Client: The target is a HigA2-like helix-turn-helix domain-containing protein from Gammaproteobacteria: MANEIFDDVFDALEDDPVRRKNLKLRSQLMSEINAKINEGRQTQKELALILETTQPRVSALRKGKINGFRLDMLFDFSVRLGLNLSLSKVA

The starting antibody Fv is: VH: EVQLVESGGGLVQPGGSLRLSCAASGFTFDEYYVHWVRQAPGKGLEWVASISLYNGKTSYADSVKGRFTISADTSKNTAYLQMNSLRAEDTAVYYCARDLYYYSPSSGLTILFEYWGQGTLVTVSS VL: DIQMTQSPSSLSASVGDRVTITCRASQSINNRLAWYQQKPGKAPKLLIYSASTLESGVPSRFSGSRSGTDFTLTISSLQPEDFATYYCQQLYRVLSWTFGQGTKVEIK

The predicted pose of the binder on its target:
Amino acid sequence: MANEIFDDVFDALEDDPVRRKNLKLRSQLMSEINAKINEGRQTQKELALILETTQPRVSALRKGKINGFRLDMLFDFSVRLGLNLSLSKVA
Amino acid sequence: EVQLVESGGGLVQPGGSLRLSCAASGFTFDEYYVHWVRQAPGKGLEWVASISLYNGKTSYADSVKGRFTISADTSKNTAYLQMNSLRAEDTAVYYCARDLYYYSPSSGLTILFEYWGQGTLVTVSS
Amino acid sequence: DIQMTQSPSSLSASVGDRVTITCRASQSINNRLAWYQQKPGKAPKLLIYSASTLESGVPSRFSGSRSGTDFTLTISSLQPEDFATYYCQQLYRVLSWTFGQGTKVEIK
């Protein structure tokens, strides 16, 4: 995660540094959530129950579709999946 | 359900003006870009203009710079395309489209045009 | 700007045929290519993004692939509802998202 390379496409579209960092963090959380989902054996219906959301939204999540998922929702998903994520300040 | 509905097309003389609307529903309006893409009769698709619904940043194709203005009204969930100094070559069906950011390991973070309206016809003719 | 060259411009095929449409980018665009289907009088419909990822609800007879700057849309067994015009779109160079000129698929 920390060493992923982000393309110039995203940086060119989002010139607000606050928005850019927000979207990058959403993509990082989503990647961690999808890694956890890929380790398991749950069906899409079971995942919707675990995540307290709908099957279409689980499908969008698994396809990496960022805009429909704000940070607080993604954090809640991580907790519901049993991820042990925390924030750290980079030096 | 995401819906985009264009309106405001019609017949206009060269040099005239027209304002197109793209009424949106079914999504959080301030999270996305909206794009206008046009298609001349019997021709392919051409990107025209884009606006960030988050901060209002706009971009235009060279063929329309200085003549067209894209805008949005978040209180009405509507994007607009003001078209001035119209020419015969501006005759087209005008579509609005909503983008989406996505991430995959193979493509990285990028964009796609996920939803399109049905289009509105603009005819520029004497 | 990145130019997208589609081939062929049109083709005729029978129901059940395997159909292949090619799109060539003038420079590297990684996998940032989308395919659209458009029927007369209708808006374009997204079929494939990221070169090979099917959009939800798109039948599995559609597939996409990449070899360098060459991208291919394949319909494994053409159906009556697949007669349409197909467009590629590059999504690599932002604010100049260019489309291929289209490929019309007609019934033989």

Consultant: The structures and the effects on binding discussed here are all computational predictions, not experimental measurements.

Client: The first trial swaps H:Thr28 to Ser and H:Tyr32 to Leu, numbering each chain sequentially, with H: for heavy, L: for light and no prefix for the target. What happens?

Consultant: H:Thr28 grazes Arg70, and H:Tyr32 rests against Asn67. The pair ranks worse, so the start remains the working design. The serine has no lasting contact, and the leucine only brushes Glu14 and Arg19. Salt bridges from H:Asp30 to Arg70 and H:Glu31 to Arg26 disappear, suggesting that the swaps unsettle this acidic loop.

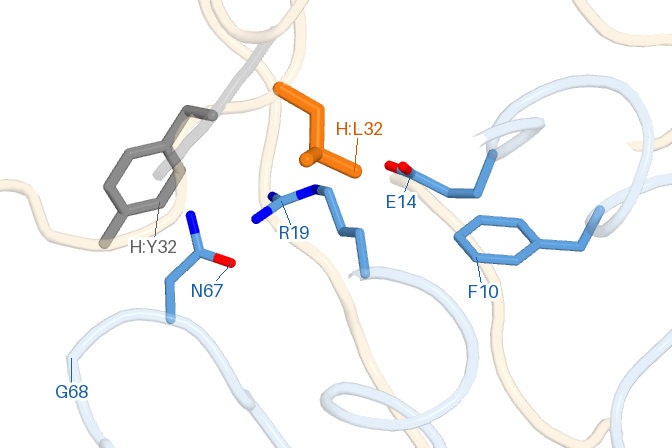
H:Tyr32 to Leu, with the old side chain gray, the new one orange and target residues, including Glu14, Arg19 and Asn67, blue. Throughout, dashed lines are the polar contacts of just the one model drawn; the text goes by what most predictions agree on, which may be fewer bonds.

Client: What about H:Tyr101 to Trp with L:Val94 to Ile?

Consultant: H:Tyr101 nestles among Phe10, Leu13, Leu23 and Ile66 and hydrogen-bonds to Glu14, while L:Val94 touches Val9, Ala12 and Leu13. This version scores below the working design. Both replacements keep their packing partners, but tryptophan lacks the bond to Glu14, and H:Glu31 loses Arg70. Those polar losses may outweigh the bonds gained elsewhere.

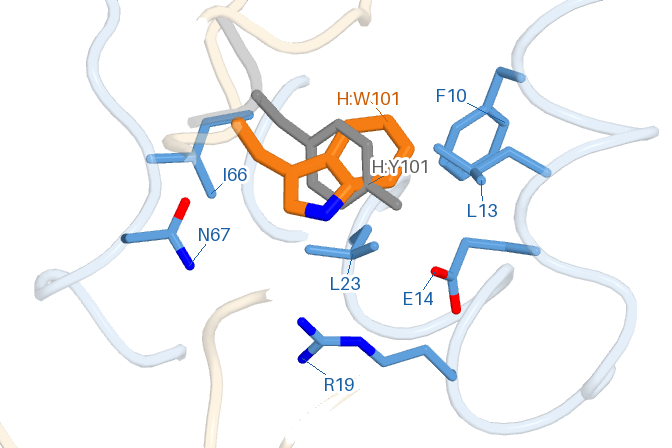
H:Tyr101 to Trp among Phe10, Leu13, Glu14, Leu23 and Ile66.

Client: And H:Tyr32 to Phe with H:Leu109 to Phe?

Consultant: H:Tyr32 leans on Asn67, and H:Leu109, in the third heavy-chain loop, meets Phe6, Phe10 and Ile66. The calculation disfavors the pair. H:Phe32 retains Asn67, and H:Phe109 adds Lys24, Ser27 and a backbone hydrogen bond to Asp7, so the contacts do not explain the decline.

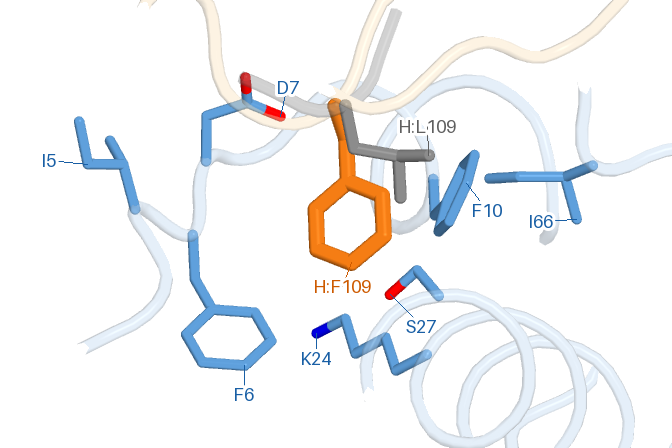
H:Leu109 to Phe near Phe6, Asp7, Phe10, Lys24, Ser27 and Ile66.

Client: How about H:Tyr33 to Leu, H:Tyr103 to Leu and L:Ser56 to Glu?

Consultant: H:Tyr33 touches Leu13 and bonds to its backbone, H:Tyr103 pairs backbones with Gly64, and L:Ser56 skims Ser59 and Lys63. Together the swaps are expected to help, and all three enter the working design.

H:Leu103 keeps the backbone bond and settles against Ser27, Ser31 and Ile66. L:Glu56 gains a hydrogen bond to Ser59 and a salt bridge to Lys63, whereas H:Leu33 makes only faint contact. Added packing and charge pairing probably contribute, though no single swap can take the credit.

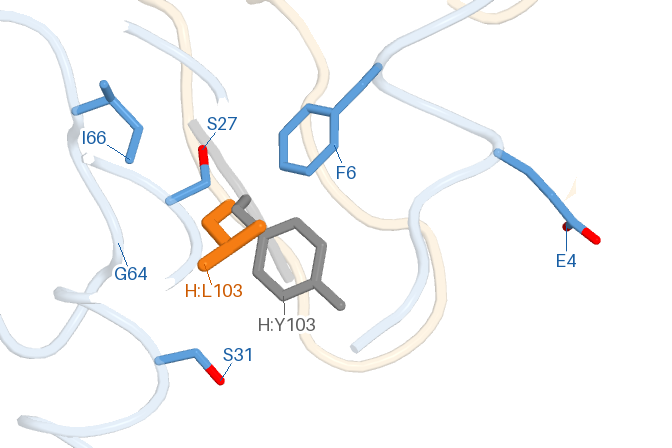
H:Tyr103 to Leu beside Ser27, Ser31, Gly64 and Ile66.

Client: What comes of H:Leu100 to Phe with H:Leu103 to Tyr?

Consultant: H:Leu100 lies against Lys65 and Asn67, and H:Leu103 against Ser27, Ser31 and Ile66. The result ranks far worse, so both leucines stay. Phenylalanine keeps the same partners, but tyrosine retains only the Gly64 backbone bond. Branched leucine may fit that surface better than a flat ring.

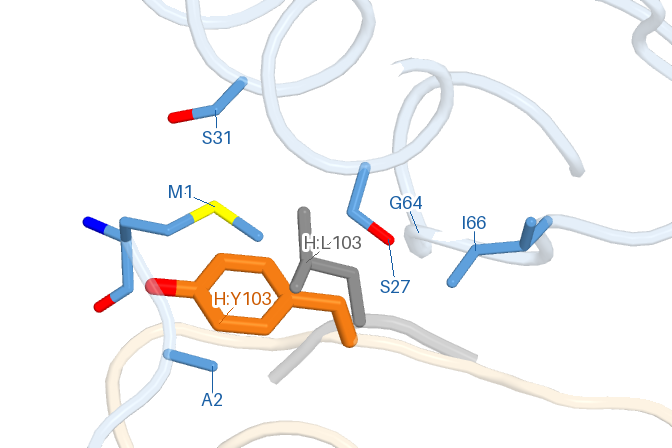
H:Leu103 to Tyr with Ser27, Ser31, Gly64 and Ile66.

Client: What do H:Leu109 to Tyr and L:Val94 to Asp do?

Consultant: Both original residues cover nonpolar surface: H:Leu109 on Phe6, Phe10 and Ile66, L:Val94 on Ala12 and Leu13. These swaps are expected to hurt badly. Tyrosine gives up Phe6 while reaching Lys24 and bonding to Ser27, and aspartate finds no stable partner. A charge, which prefers water, likely suits the Leu13 patch poorly.

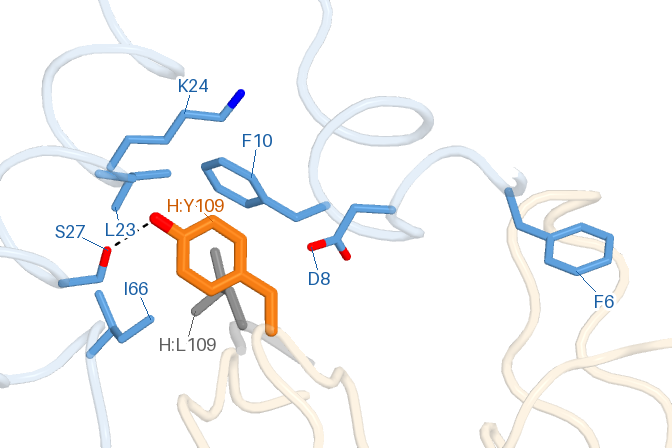
H:Leu109 to Tyr near Phe6, Phe10, Lys24, Ser27 and Ile66.

Client: And H:Tyr102 to Met with L:Glu56 to Arg?

Consultant: H:Tyr102 skirts the stretch from Lys63 to Ile66, while L:Glu56 bonds to Ser59 and Lys63. The variant scores below the working design. Methionine gains packing against Gly64 and Lys65, but arginine loses both of glutamate's bonds. Placing a positive charge beside Lys63 is a plausible cost.

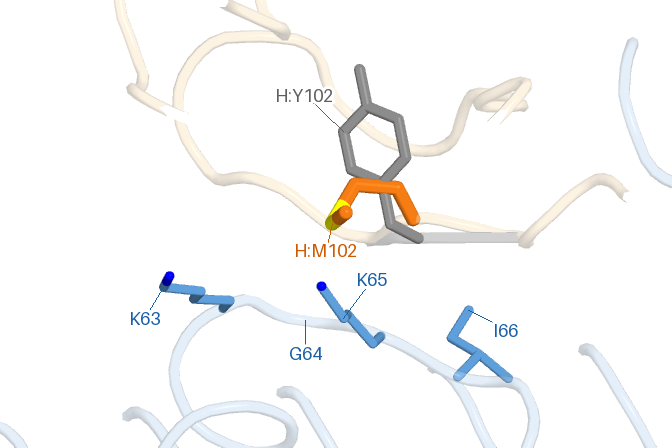
H:Tyr102 to Met alongside Lys63, Gly64, Lys65 and Ile66.

Client: How do H:Glu31 to Ile, H:Ser107 to Thr and L:Arg32 to Tyr fare?

Consultant: H:Glu31 forms salt bridges with Arg19, Arg26 and Arg70. H:Ser107 brushes Ile5, which L:Arg32 contacts more fully. The combination is strongly disfavored. The antibody shifts on the target, with isoleucine merely grazing Asn67, threonine lacking a partner and tyrosine meeting Val9. Losing the acid that pairs with the arginine cluster is the likeliest cause.

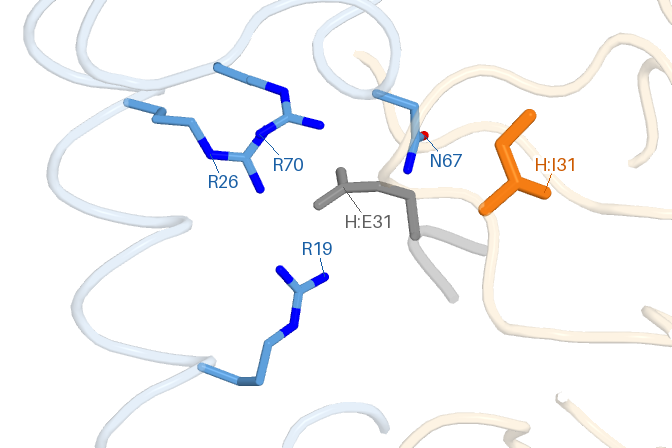
H:Glu31 to Ile near Arg19, Arg26, Asn67 and Arg70.

Client: What about H:Tyr32 to Trp and H:Tyr101 to Phe?

Consultant: Both tyrosines touch Asn67, and H:Tyr101 also reaches Val9, Leu13 and Leu23 and bonds to Glu14. This trial ranks far worse. The complex cannot be modelled reliably, so its new contacts are unknown. Either the missing hydroxyl at H:101 or the extra bulk at H:32 could be responsible.

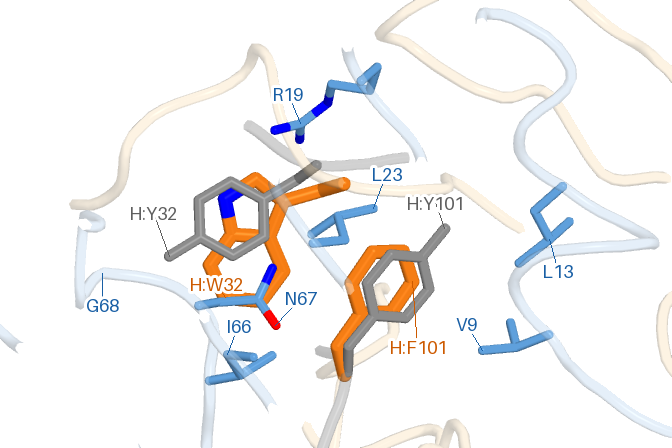
H:Tyr101 to Phe and H:Tyr32 to Trp, with Leu13, Arg19, Leu23, Ile66 and Asn67.

Client: And H:Ser107 to Asp with H:Leu109 to Pro?

Consultant: H:Ser107 just reaches Ile5, and H:Leu109 sits against Phe6, Phe10 and Ile66. The pair scores above the working design and is carried forward. Aspartate has no persistent contact and proline keeps only Phe10, yet H:Leu103 gains Met30, H:Ile111 gains Val9 and L:Tyr92 gains Ile5. Proline restricts the backbone, so the benefit may come from a loop shape that seats other residues better.

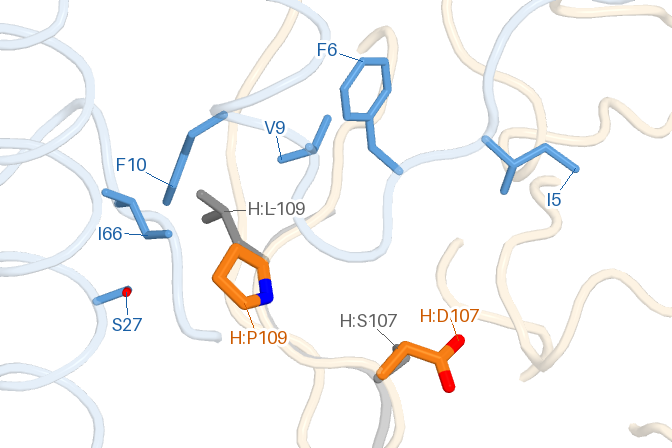
H:Leu109 to Pro and H:Ser107 to Asp near Ile5, Phe6, Val9, Phe10 and Ile66.

Client: What follows from H:Glu31 to Leu and H:Tyr102 to Glu?

Consultant: H:Glu31 now pairs with Arg19 and Arg26, while H:Tyr102 lightly touches Gly64, Lys65 and Ile66. The calculation heavily disfavors this version and yields no dependable arrangement of the complex. Leucine cannot balance the arginines' charge, which may matter, although the new glutamate could also contribute.

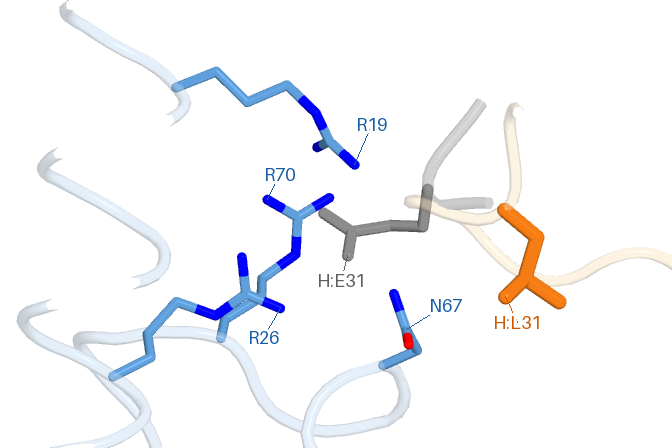
H:Glu31 to Leu with Arg19, Arg26, Asn67 and Arg70.

Client: How about H:Glu31 to Ile, H:Tyr32 to Glu and L:Arg93 to Lys?

Consultant: H:Glu31 holds those same arginines, H:Tyr32 meets Asn67, and L:Arg93 has no regular partner. The trio scores far below the working design. Isoleucine loses contact, and lysine touches Asn3. H:Glu32 does form a salt bridge with Arg19, but it also sits near the negative Glu14. Moving the acid one position along apparently restores only part of the attraction and adds repulsion.

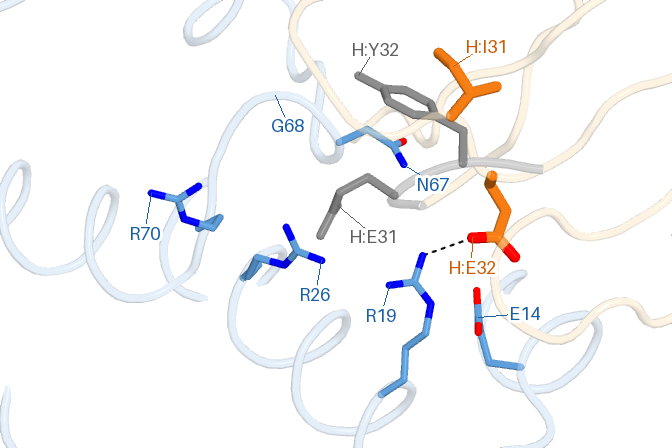
H:Tyr32 to Glu and H:Glu31 to Ile near Glu14, Arg19, Arg26 and Asn67.

Client: What happens with H:Tyr101 to His and H:Glu114 to Gln?

Consultant: H:Tyr101 fills the space among Val9, Phe10, Leu13, Leu23 and Ile66 while bonding to Glu14, and H:Glu114 pairs with Lys65. The swaps are expected to hurt substantially. With no trustworthy model of the complex, the reason is tentative: histidine offers less nonpolar surface, and neutral glutamine cannot form a salt bridge.

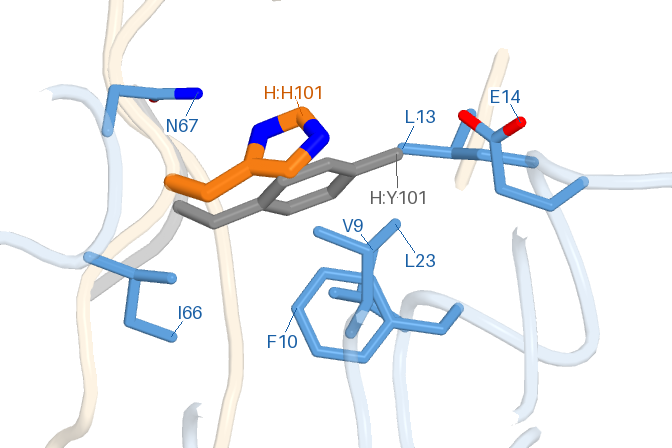
H:Tyr101 to His among Phe10, Leu13, Glu14, Leu23 and Ile66.

Client: And H:Tyr101 to Gly with L:Leu95 to Ile?

Consultant: H:Tyr101 occupies that same site, sharing Leu13 with L:Leu95. This design ranks far worse, and its placement on the target is uncertain. Glycine removes the whole side chain and loosens the backbone, probably a greater disturbance than the change to isoleucine.

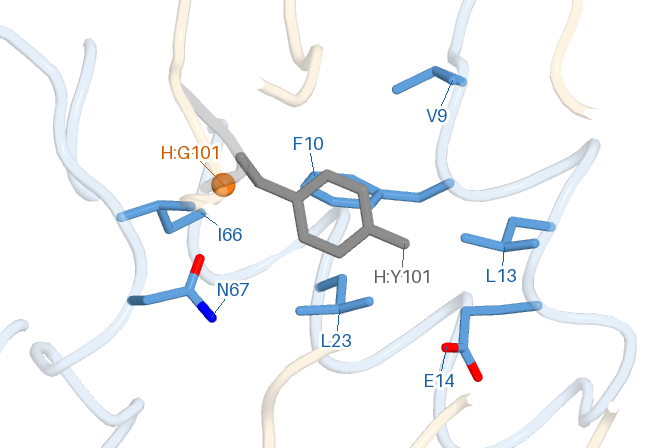
H:Tyr101 to Gly with Val9, Phe10, Leu13, Glu14 and Ile66.

Client: What about H:Ser52 to Val and H:Thr110 to Val?

Consultant: H:Ser52 grazes Glu14, and H:Thr110 brushes Val9. The calculation favors the pair, so both join the working design. Contact remains light, with H:Val52 near Leu13 and Glu14 and H:Val110 near Val9. Elsewhere, H:Glu31 regains packing against Arg70 and L:Tyr92 loses Ile5. The valines may steady their loops, but the contacts offer no clear explanation.

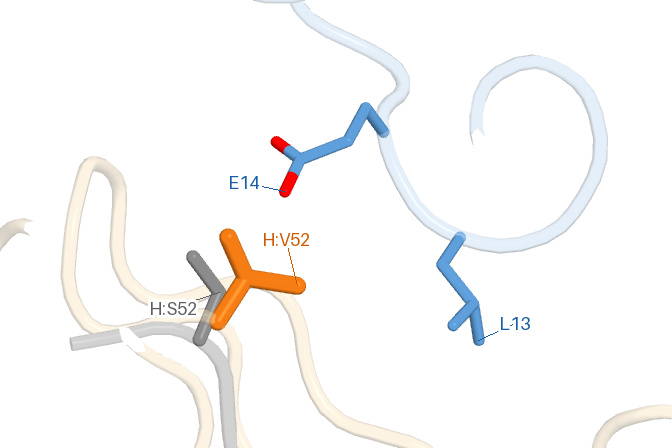
H:Ser52 to Val beside Leu13 and Glu14.

Client: Which design is best overall?

Consultant: This last working design, which ranks far better than the start and has a confidently predicted interface: VH: EVQLVESGGGLVQPGGSLRLSCAASGFTFDEYLVHWVRQAPGKGLEWVASIVLYNGKTSYADSVKGRFTISADTSKNTAYLQMNSLRAEDTAVYYCARDLYYLSPSDGPVILFEYWGQGTLVTVSS VL: DIQMTQSPSSLSASVGDRVTITCRASQSINNRLAWYQQKPGKAPKLLIYSASTLEEGVPSRFSGSRSGTDFTLTISSLQPEDFATYYCQQLYRVLSWTFGQGTKVEIK

It carries H:Leu33, H:Val52, H:Leu103, H:Asp107, H:Pro109, H:Val110 and L:Glu56.

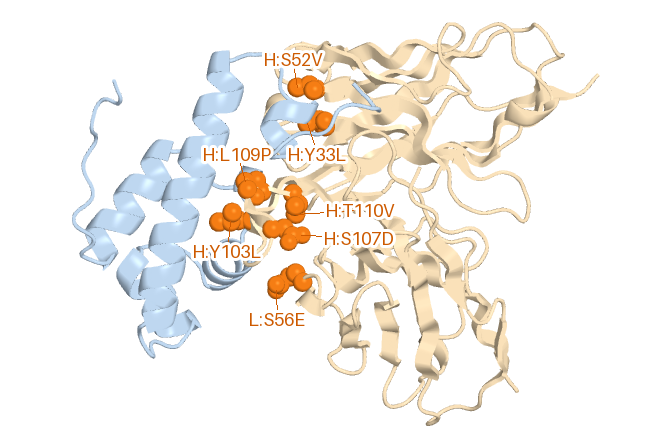
The final complex, with the target pale blue, the binder pale orange and side chains that differ from the start as orange spheres.

Client: So what does this target want from a binder?

Consultant: The swaps come in groups, so individual preferences are inferences. The predictions favor a nonpolar core around tyrosine at H:101, which combines ring packing, a hydrogen bond to Glu14 and backbone bonds to Ile66 and Asn67. Around it, they favor leucine at H:103 against Ser27, Met30 and Ser31, compact proline at H:109 on Phe10, and hydrophobic cover for Leu13 from L:Val94, L:Leu95 and L:Trp97.

They also favor acids facing the target's positive charges: H:Glu31 at the arginine cluster, L:Glu56 at Lys63, and H:Glu114 and L:Glu55 at Lys65. They disfavor designs that replace H:Glu31, H:Tyr32 or H:Tyr101, put aromatic rings at H:103 or H:109, or place an acid at L:94 or a positive charge at L:56.